# Shaping a minibinder for a Pseudomonas HEPN protein

The starting design is a 93-residue minibinder that lays helices 1 and 4 against a loop and an adjoining helix of its target, a HEPN AbiU2-like domain-containing protein from Pseudomonas.

Target sequence: MDVQETYESLLKGYQQIVFDDLTPKLALYHSLYKKYEENNEVFLDKAGIFAYIIQSLEVDTLLLMAKLLDGKRSDRNIIKFIDFSDSNRLAINWKNGNIPAELSKKHKGLIAEQQATINRITVRRDKFLAHSDKQYFLNRAKLDEDYPVSIDDLIGVVQCFQRILTDHSFGLMSGGRASYEGVFYIAVDNLLNKIMYPEHFKWPCANPDETF

Starting binder: DKKVQRYGEVVAQIVLKIDGGDEDDEDALTYDELLKFAKDLVKDYKKAFKDGDGTAKKVEKLIKKKMKKHGVKELDDEDLSRLVPAIRIMFQV

A model of the two together, with the target as the first chain:
Amino acid sequence: MDVQETYESLLKGYQQIVFDDLTPKLALYHSLYKKYEENNEVFLDKAGIFAYIIQSLEVDTLLLMAKLLDGKRSDRNIIKFIDFSDSNRLAINWKNGNIPAELSKKHKGLIAEQQATINRITVRRDKFLAHSDKQYFLNRAKLDEDYPVSIDDLIGVVQCFQRILTDHSFGLMSGGRASYEGVFYIAVDNLLNKIMYPEHFKWPCANPDETF
Amino acid sequence: DKKVQRYGEVVAQIVLKIDGGDEDDEDALTYDELLKFAKDLVKDYKKAFKDGDGTAKKVEKLIKKKMKKHGVKELDDEDLSRLVPAIRIMFQV
């Protein structure tokens, strides 16, 4: 593939990972966790199966983010995309010119603002999720104490990725890729309210003639 | 009603992110114009599929009809393939 085709293919691939995979999973994780925080006793009593789903989403989102950030292990590293785009900026055609000279610096600045969180994500992947460090395998509270990563921290990093990719897609074609987090907040809220607070809803009768 | 406003805001933001902010496109809609489209779509969705019979093809057809009615720029097949299930998910429960 020539440079233009390679750039467009990479941009599309990162858009699919960030907007189609990571963002929905993080929205599900966040929205389910908010229902847990709203009333953890009722959540565990009536919707406790979702606690397992929350744990699975935590693992999956951390692993996927670590892949996007791993400079040594992953061809899917977003910094490699930034560097490729900058190195080839005069050979890549945007709708109204070339990739601006200052864009790489802007995007690396956005990543630098998240660097402390990014470091903790990377360490958590290495020490806990890969089971490479006995200290943290046997004491998960110590890992959380030493390398805390909140859902809001993860959202901040995802938004950073989204902004980088959106800058490229708007320059290239005057268009972006949608993020669908609002849909999941609505859907999870509706579903969990029915499960956690069934007394607030009139349910269809499963047996409308109970006197038969 | 408050449900139409909330759902409409989500749909309007989705469409705005796909094609929003092109100042050189004189046909691009503002957020408020997109919100009018989105609320009309949400209202008709509720009426048309009150029995839960909104298949992907029927929902796509409704979305395209409302986009044409409101002058919303036609989405390509990939954007529609992502938007249709997202709208259906909002109405599943």
């Amino acid at each position: 593939m020539d440079v233009q085709e390679t750039y467009e293919s990479l941009l599309k691939g990162y858009q699919q990972i960030v907007f189609d995979d990571l963002t929905p999973k993080l929205a599900l994780y966040h929205s389910l966790y908010k229902k847990y925080e709203e009333n953890n006793e009722v959540f565990l009593d009536k919707a406790g199966i979702f606690a397992y789903i929350i744990q699975s989403l935590e693992v999956d989102t951390l692993l996927l983010m670590a892949k996007l950030l791993d400079g040594k292990r992953s061809d899917r590293n977003i910094i490699k995309f930034i560097d490729f785009s900058d190195s080839n900026r005069l050979a890549i055609n945007w709708k109204n010119g070339n990739i601006p000279a200052e864009l790489s610096k802007k995007h690396k600045g956005l990543i630098a603002e998240q660097q402390a969180t990014i470091n903790r994500i990377t360490v958590r992947r290495d020490k806990f999720l890969a089971h490479s460090d006995k200290q943290y395998f046997l004491n998960r509270a110590k890992l959380d104490e030493d390398y805390p990563v909140s859902i809001d921290d993860l959202i901040g990093v995802v938004q950073c990725f989204q902004r980088i990719l959106t800058d490229h897609s708007f320059g290239l074609m005057s268009g972006g890729r949608a993020s669908y987090e609002g849909v999941f907040y609505i859907a999870v809220d509706n579903l969990l309210n029915k499960i956690m607070y069934p007394e607030h809803f009139k349910w269809p009768c499963a047996n409308p003639d109970e006197t038969f | 009603d408050k449900k139409v406003q909330r759902y409409g805001e989500v749909v309007a933001q989705i469409v705005l992110k796909i094609d929003g902010g092109d100042e050189d496109d004189e046909d691009a809609l503002t957020y408020d114009e997109l919100l009018k489209f989105a609320k009309d779509l949400v209202k008709d969705y509720k009426k048309a599929f009150k029995d839960g019979d909104g298949t992907a093809k029927k929902v796509e057809k409704l979305i395209k009809k409302k986009m044409k009615k409101h002058g919303v720029k036609e989405l390509d097949d990939e954007d529609l393939s992502r938007l249709v299930p997202a709208i259906r998910i909002m109405f599943q429960v």

On binder helix 1, R6, Y7 and V10 gather around target I186, while I14, K17 and I18 follow the target's G176–Y180 loop. Helix 4 runs from charged contacts at E78 and R82 to nonpolar ones at A86, I89 and M90.

All structures and binding outcomes here come from prediction, and none has been measured. Each candidate mutates the template, meaning the best design so far. Residues belong to the binder unless marked as the target's.

## The two contact helices

Y7 rests on target I186 and hydrogen-bonds to target N190. With Y7→S, is the binder predicted to become less sticky?

No, about equally sticky, so the template stays. Serine only grazes target I186 and loses the hydrogen bond, which suggests that the tyrosine's contacts are dispensable.

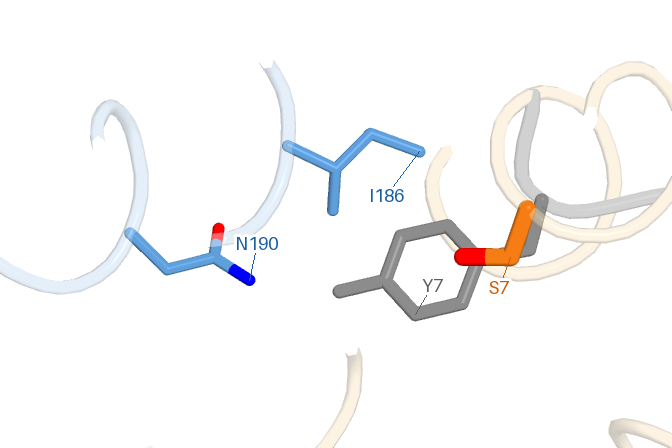
Y7→S beside target I186 and N190, with the old side chain gray, the new one orange and target residues blue. Each close-up shows one of several predicted models, with close polar atoms joined by dashes; the discussion ignores those that don't recur across predictions.

L83 only brushes target Y180. Is L83→P predicted to strengthen or weaken binding?

To weaken it greatly, and the binder can no longer be placed reliably on the target. Proline lacks the backbone NH that a helix needs, so it probably distorts helix 4.

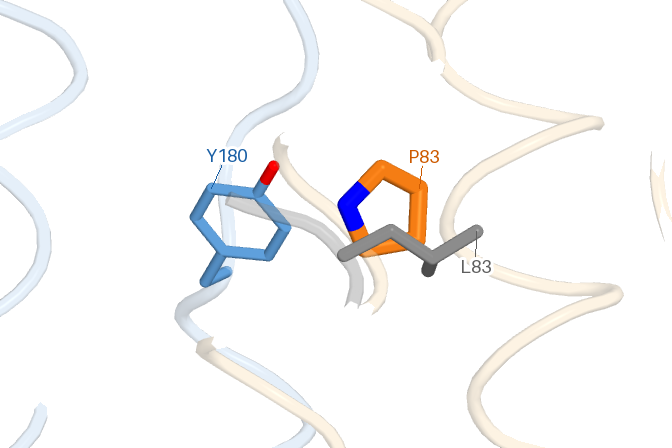
L83→P near target Y180.

K17 hydrogen-bonds to target S179 and forms a salt bridge with target E181. Does K17→Y lose or gain predicted affinity relative to the template?

It loses predicted affinity. Tyrosine lies against target F19, T166 and G176–A178, with a hydrogen bond to target T166 and a backbone one to target G176. These additions apparently fail to replace lysine's polar contacts.

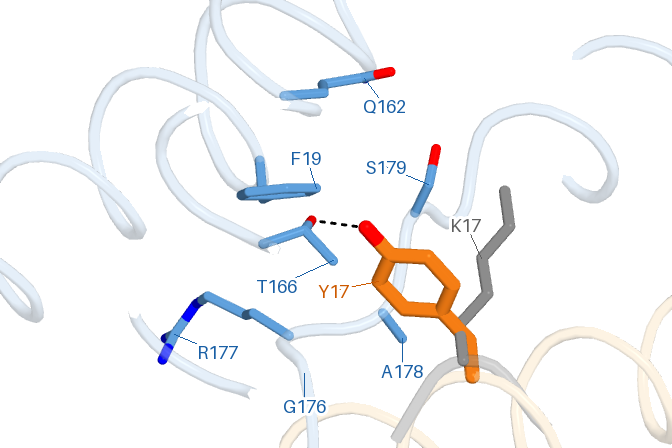
K17→Y among target F19, T166 and G176–S179.

L34 has no lasting target contact, whereas R82 pairs with target D20, bonds to the backbone of target A178 and leans on target R177 and Y180. Does L34→M/R82→E bind more tightly than the template in the model?

No, modelled binding is weaker. M34 stays off the target, E82 makes just a hydrogen bond to target Y180, and E78 loses its salt bridge to target R177. Reversing the charge near target D20 is the likely cause, though neither mutation is tested alone.

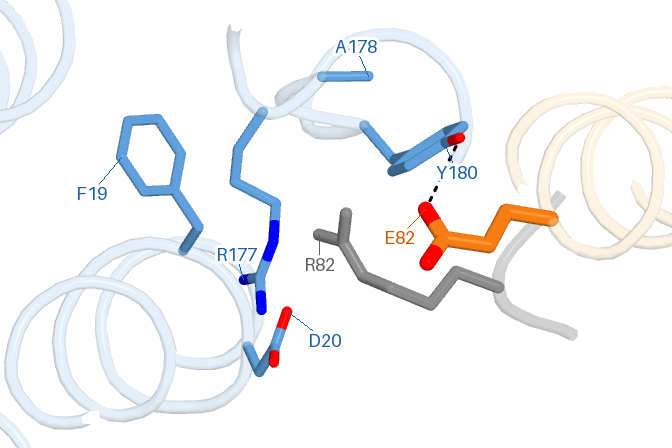
R82→E with target D20, R177, A178 and Y180.

R82→Q/I89→L replaces the same arginine and an isoleucine that sits on target V183. Is it predicted to be a stronger binder?

No, it is predicted to be weaker. Q82 keeps the bond to target A178, and L89 adds target F184 to its contacts. However, the salt bridge to target D20 disappears, as do those from E78 to target K12 and R177, which may outweigh the extra packing.

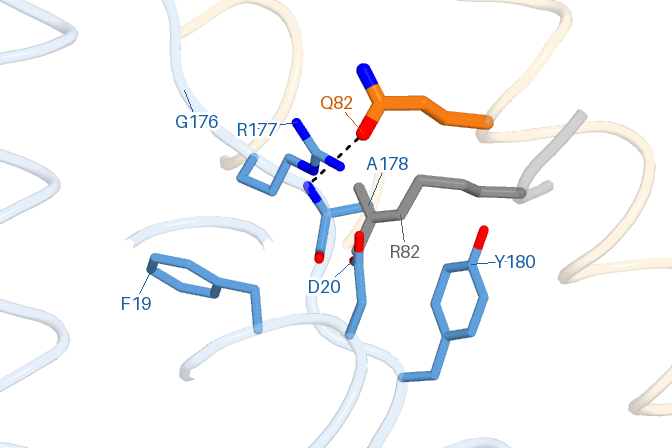
R82→Q with target D20, R177, A178 and Y180.

## Along the target loop and helix

K17 engages target S179 and E181, while E26 lies in a loop without steady target contact. With K17→Q/E26→P, is the binder predicted to become less sticky?

No, it is predicted to be stickier, and it becomes the template. Q17 gives up the salt bridge but nestles against target A178 and hydrogen-bonds to both the side chain and backbone of target S179. P26 still has no steady partner and might stiffen its loop, so either mutation could contribute.

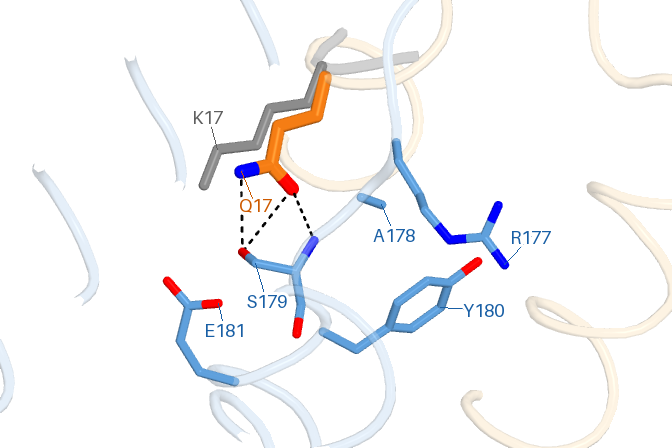
K17→Q beside target A178, S179 and E181.

A86 tucks against target Y180 and V183. Is A86→G predicted to strengthen or weaken binding?

Neither: predicted binding stays about the same, and alanine is retained. Glycine hardly reaches either residue, suggesting that the methyl group adds little.

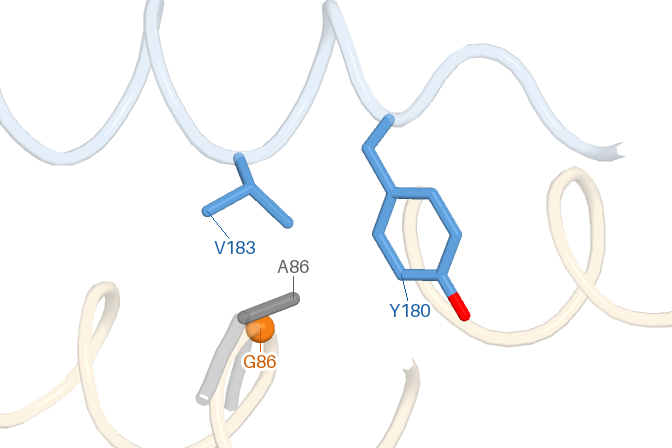
A86→G facing target Y180 and V183.

R82 links target D20 to the target loop, and M90 covers target V183 and I186. Does R82→G/M90→V lose or gain computed affinity?

It loses computed affinity. G82 only skims target Y180, V90 reaches target V183 alone, and A86 slips off that valine. Lost contacts and a less stable helix are both plausible causes, since glycine and valine suit helices less well than the residues they replace.

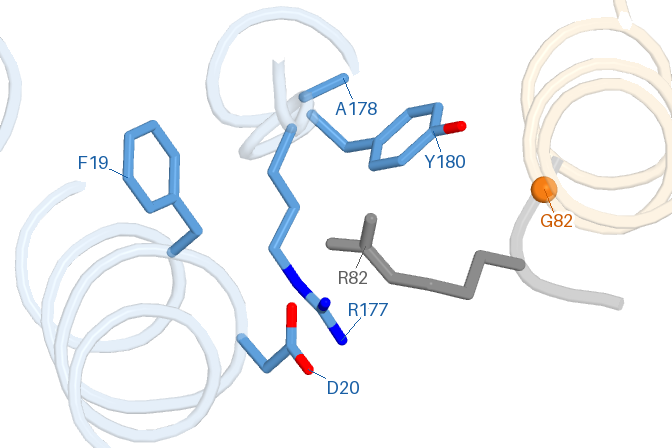
R82→G with target D20, R177, A178 and Y180.

D77 has no steady partner on the target, while the terminal V93 touches target N190, L191 and K194, bonding to the last through its backbone. Is D77→A/V93→S expected to bind more tightly than the template?

Yes, it is expected to bind more tightly, and both mutations carry forward. S93 settles against target A187 and keeps the bond to target K194, while A77 remains off the interface. A small polar residue may suit the chain's end, or alanine may steady helix 4.

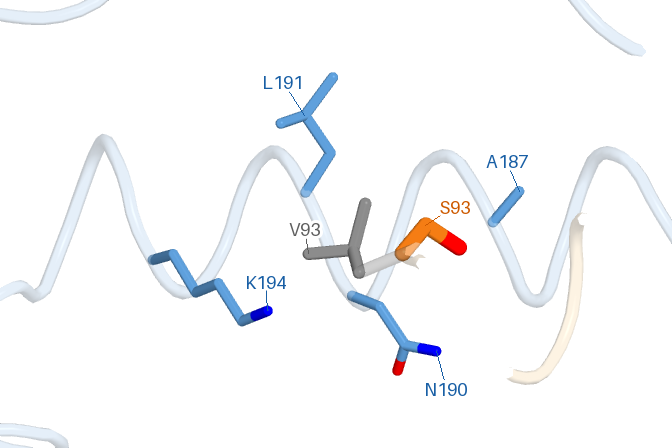
V93→S among target A187, N190, L191 and K194.

Q17 contacts target A178 and hydrogen-bonds to target S179. Is Q17→L a stronger binder in the prediction?

No, it is predicted to be far weaker. Leucine still meets target A178 and gains a backbone bond to target G176, but the bonds to target S179 vanish, along with one from the L83 backbone to target Y180. As with tyrosine, losing hold of target S179 seems costly.

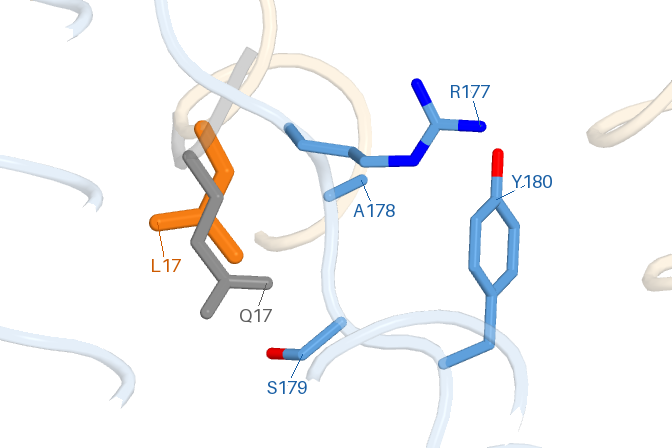
Q17→L beside target R177–Y180.

## Helix 2 and the face of helix 4

D51, on helix 2, makes no sustained contact with the target. With D51→A, does the modelled binder become less sticky?

No, it is modelled as stickier and becomes the template. A51 makes no sustained contact either, so the interface does not explain the gain.

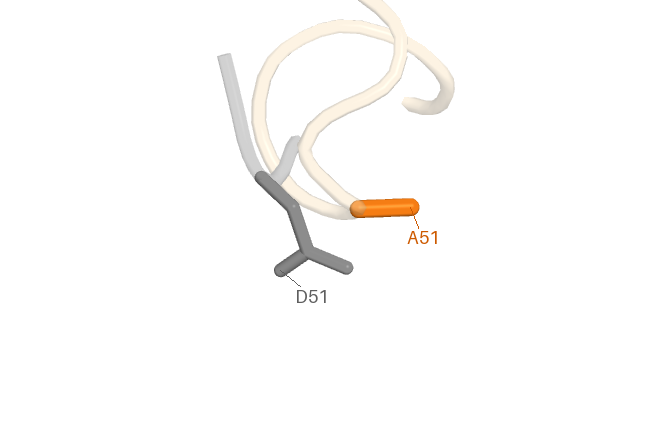
D51→A, with the old binder laid onto the new pose and no target residue near enough to draw.

I89 rests on target V183. Is I89→M predicted to strengthen or weaken binding?

Neither, and isoleucine stays. Methionine extends to target F184 and A187 as well, while the L83 backbone loses its bond to target Y180. The changes may offset each other, or may simply matter little.

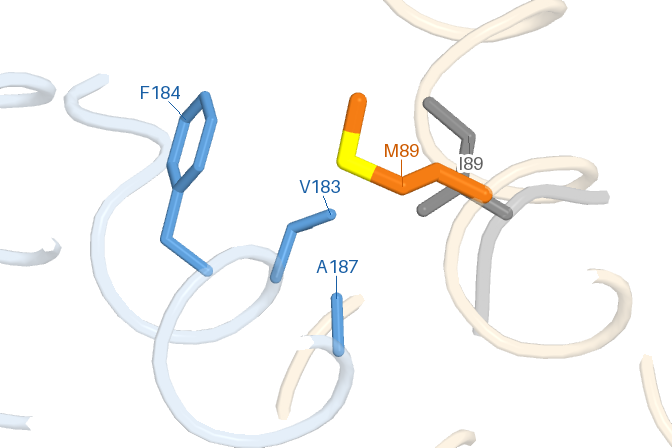
I89→M against target V183, F184 and A187.

A86 still meets target Y180 and V183 in this template. Does A86→G now lose or gain predicted affinity?

There is no real gain or loss in the prediction, so the template holds. Glycine keeps only a faint contact with target V183, again implying that alanine's packing is optional.

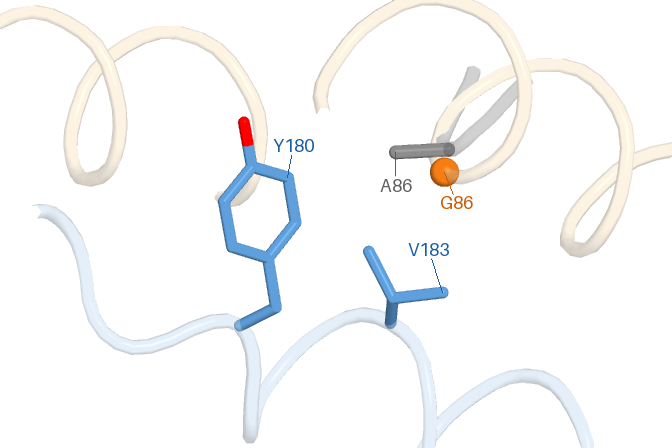
A86→G near target Y180 and V183.

D24→T/A86→Q changes that same alanine along with a loop residue lacking steady target contact. Is this candidate predicted to bind more tightly than the template?

No, predicted binding is weaker. T24 finds no partner, Q86 touches target Y180 and V183, and L83 loses its backbone bond to target Y180. I89→M tolerates that loss, so crowding by glutamine or an effect of T24 may be involved.

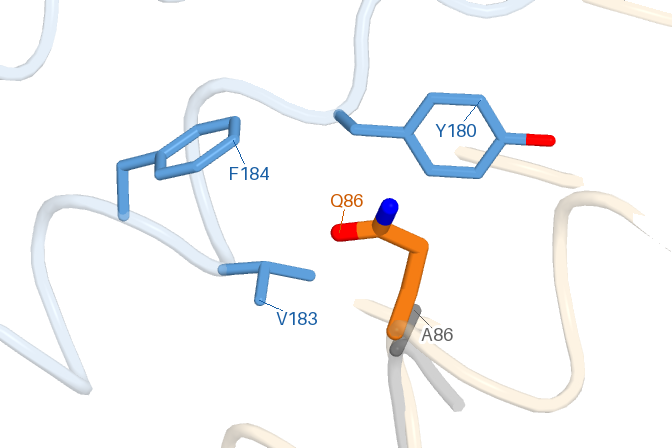
A86→Q with target Y180, V183 and F184.

## Around target F170 and R177

G20 grazes target F170, while R82 pairs with target D20 and contacts target A178 and Y180. Is G20→Y/R82→Y predicted to be a stronger binder?

No, a far weaker one is predicted. Y20 still only grazes target F170. Y82 lies along target R177, A178 and Y180 and makes new hydrogen bonds, but has no salt bridge to target D20. E78 also loses its bridge to target R177, and I14 and L83 lose their hold on target Y180. Disruption of this network probably contributes, although Y20 may share the blame.

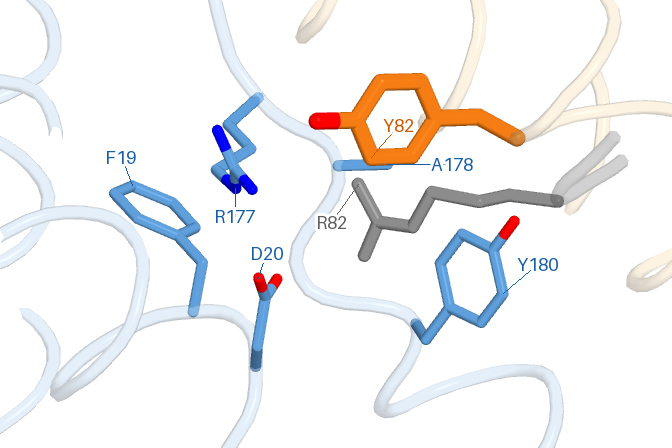
R82→Y with target D20, R177, A178 and Y180.

D19 lightly touches target F170 and S174. With D19→Q, is the binder expected to become less sticky?

No, it is expected to be stickier, and it becomes the template. Q19 merely brushes target F170, so contacts offer no clear reason. Removing a charge beside the binder's acidic loop might ease internal repulsion.

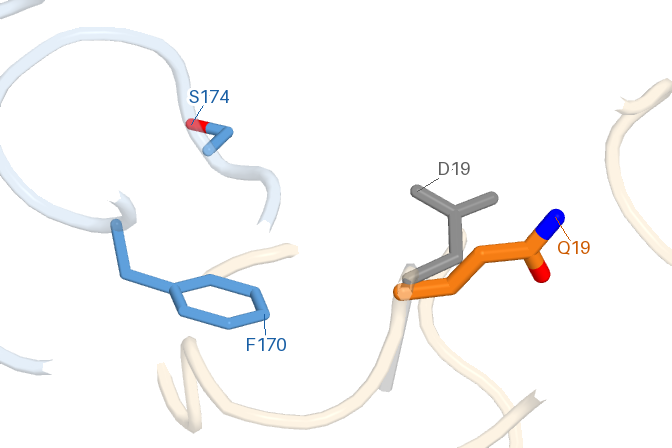
D19→Q near target F170 and S174.

G21 just reaches target F170, and D27 has no lasting target contact. Is G21→N/D27→N predicted to strengthen or weaken binding?

Neither: predicted binding is essentially unchanged, and the template stays. Neither asparagine engages the target steadily, consistent with tolerant loop positions.

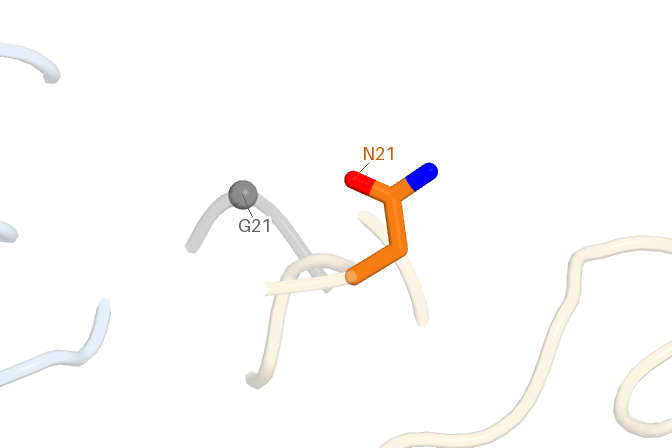
G21→N, with the old binder laid onto the new pose and no target residue near enough to draw.

## The whole interface

The best design carries K17→Q/D19→Q/E26→P/D51→A/D77→A/V93→S and is predicted to bind far better than the starting design.

Final binder: DKKVQRYGEVVAQIVLQIQGGDEDDPDALTYDELLKFAKDLVKDYKKAFKAGDGTAKKVEKLIKKKMKKHGVKELDAEDLSRLVPAIRIMFQS

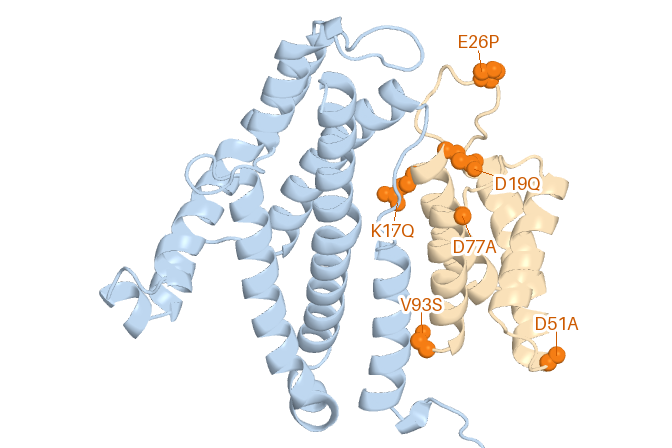
The final complex, with the target pale blue, the binder pale orange and side chains that differ from the start as orange spheres.

The predictions favor a polar grip on the target loop. Position 17 does best with a side chain that hydrogen-bonds to target S179, such as glutamine, and poorly with leucine or tyrosine. Arginine appears preferred at 82, where it pairs with target D20 while E78 pairs with target R177. Every candidate replacing it fares worse, although each carries a second mutation.

Beside that grip, the favored designs keep nonpolar V10, I14, I89 and M90 over target Y180, V183 and I186, with a small residue at 86. Serine is accommodated at 7 and 93, and neutral Q19 and A51 are preferred to aspartate despite little or no target contact. The predictions argue against proline at 83, against bulk at 86 more tentatively, and against trading the bonds to target S179 or D20 for extra packing.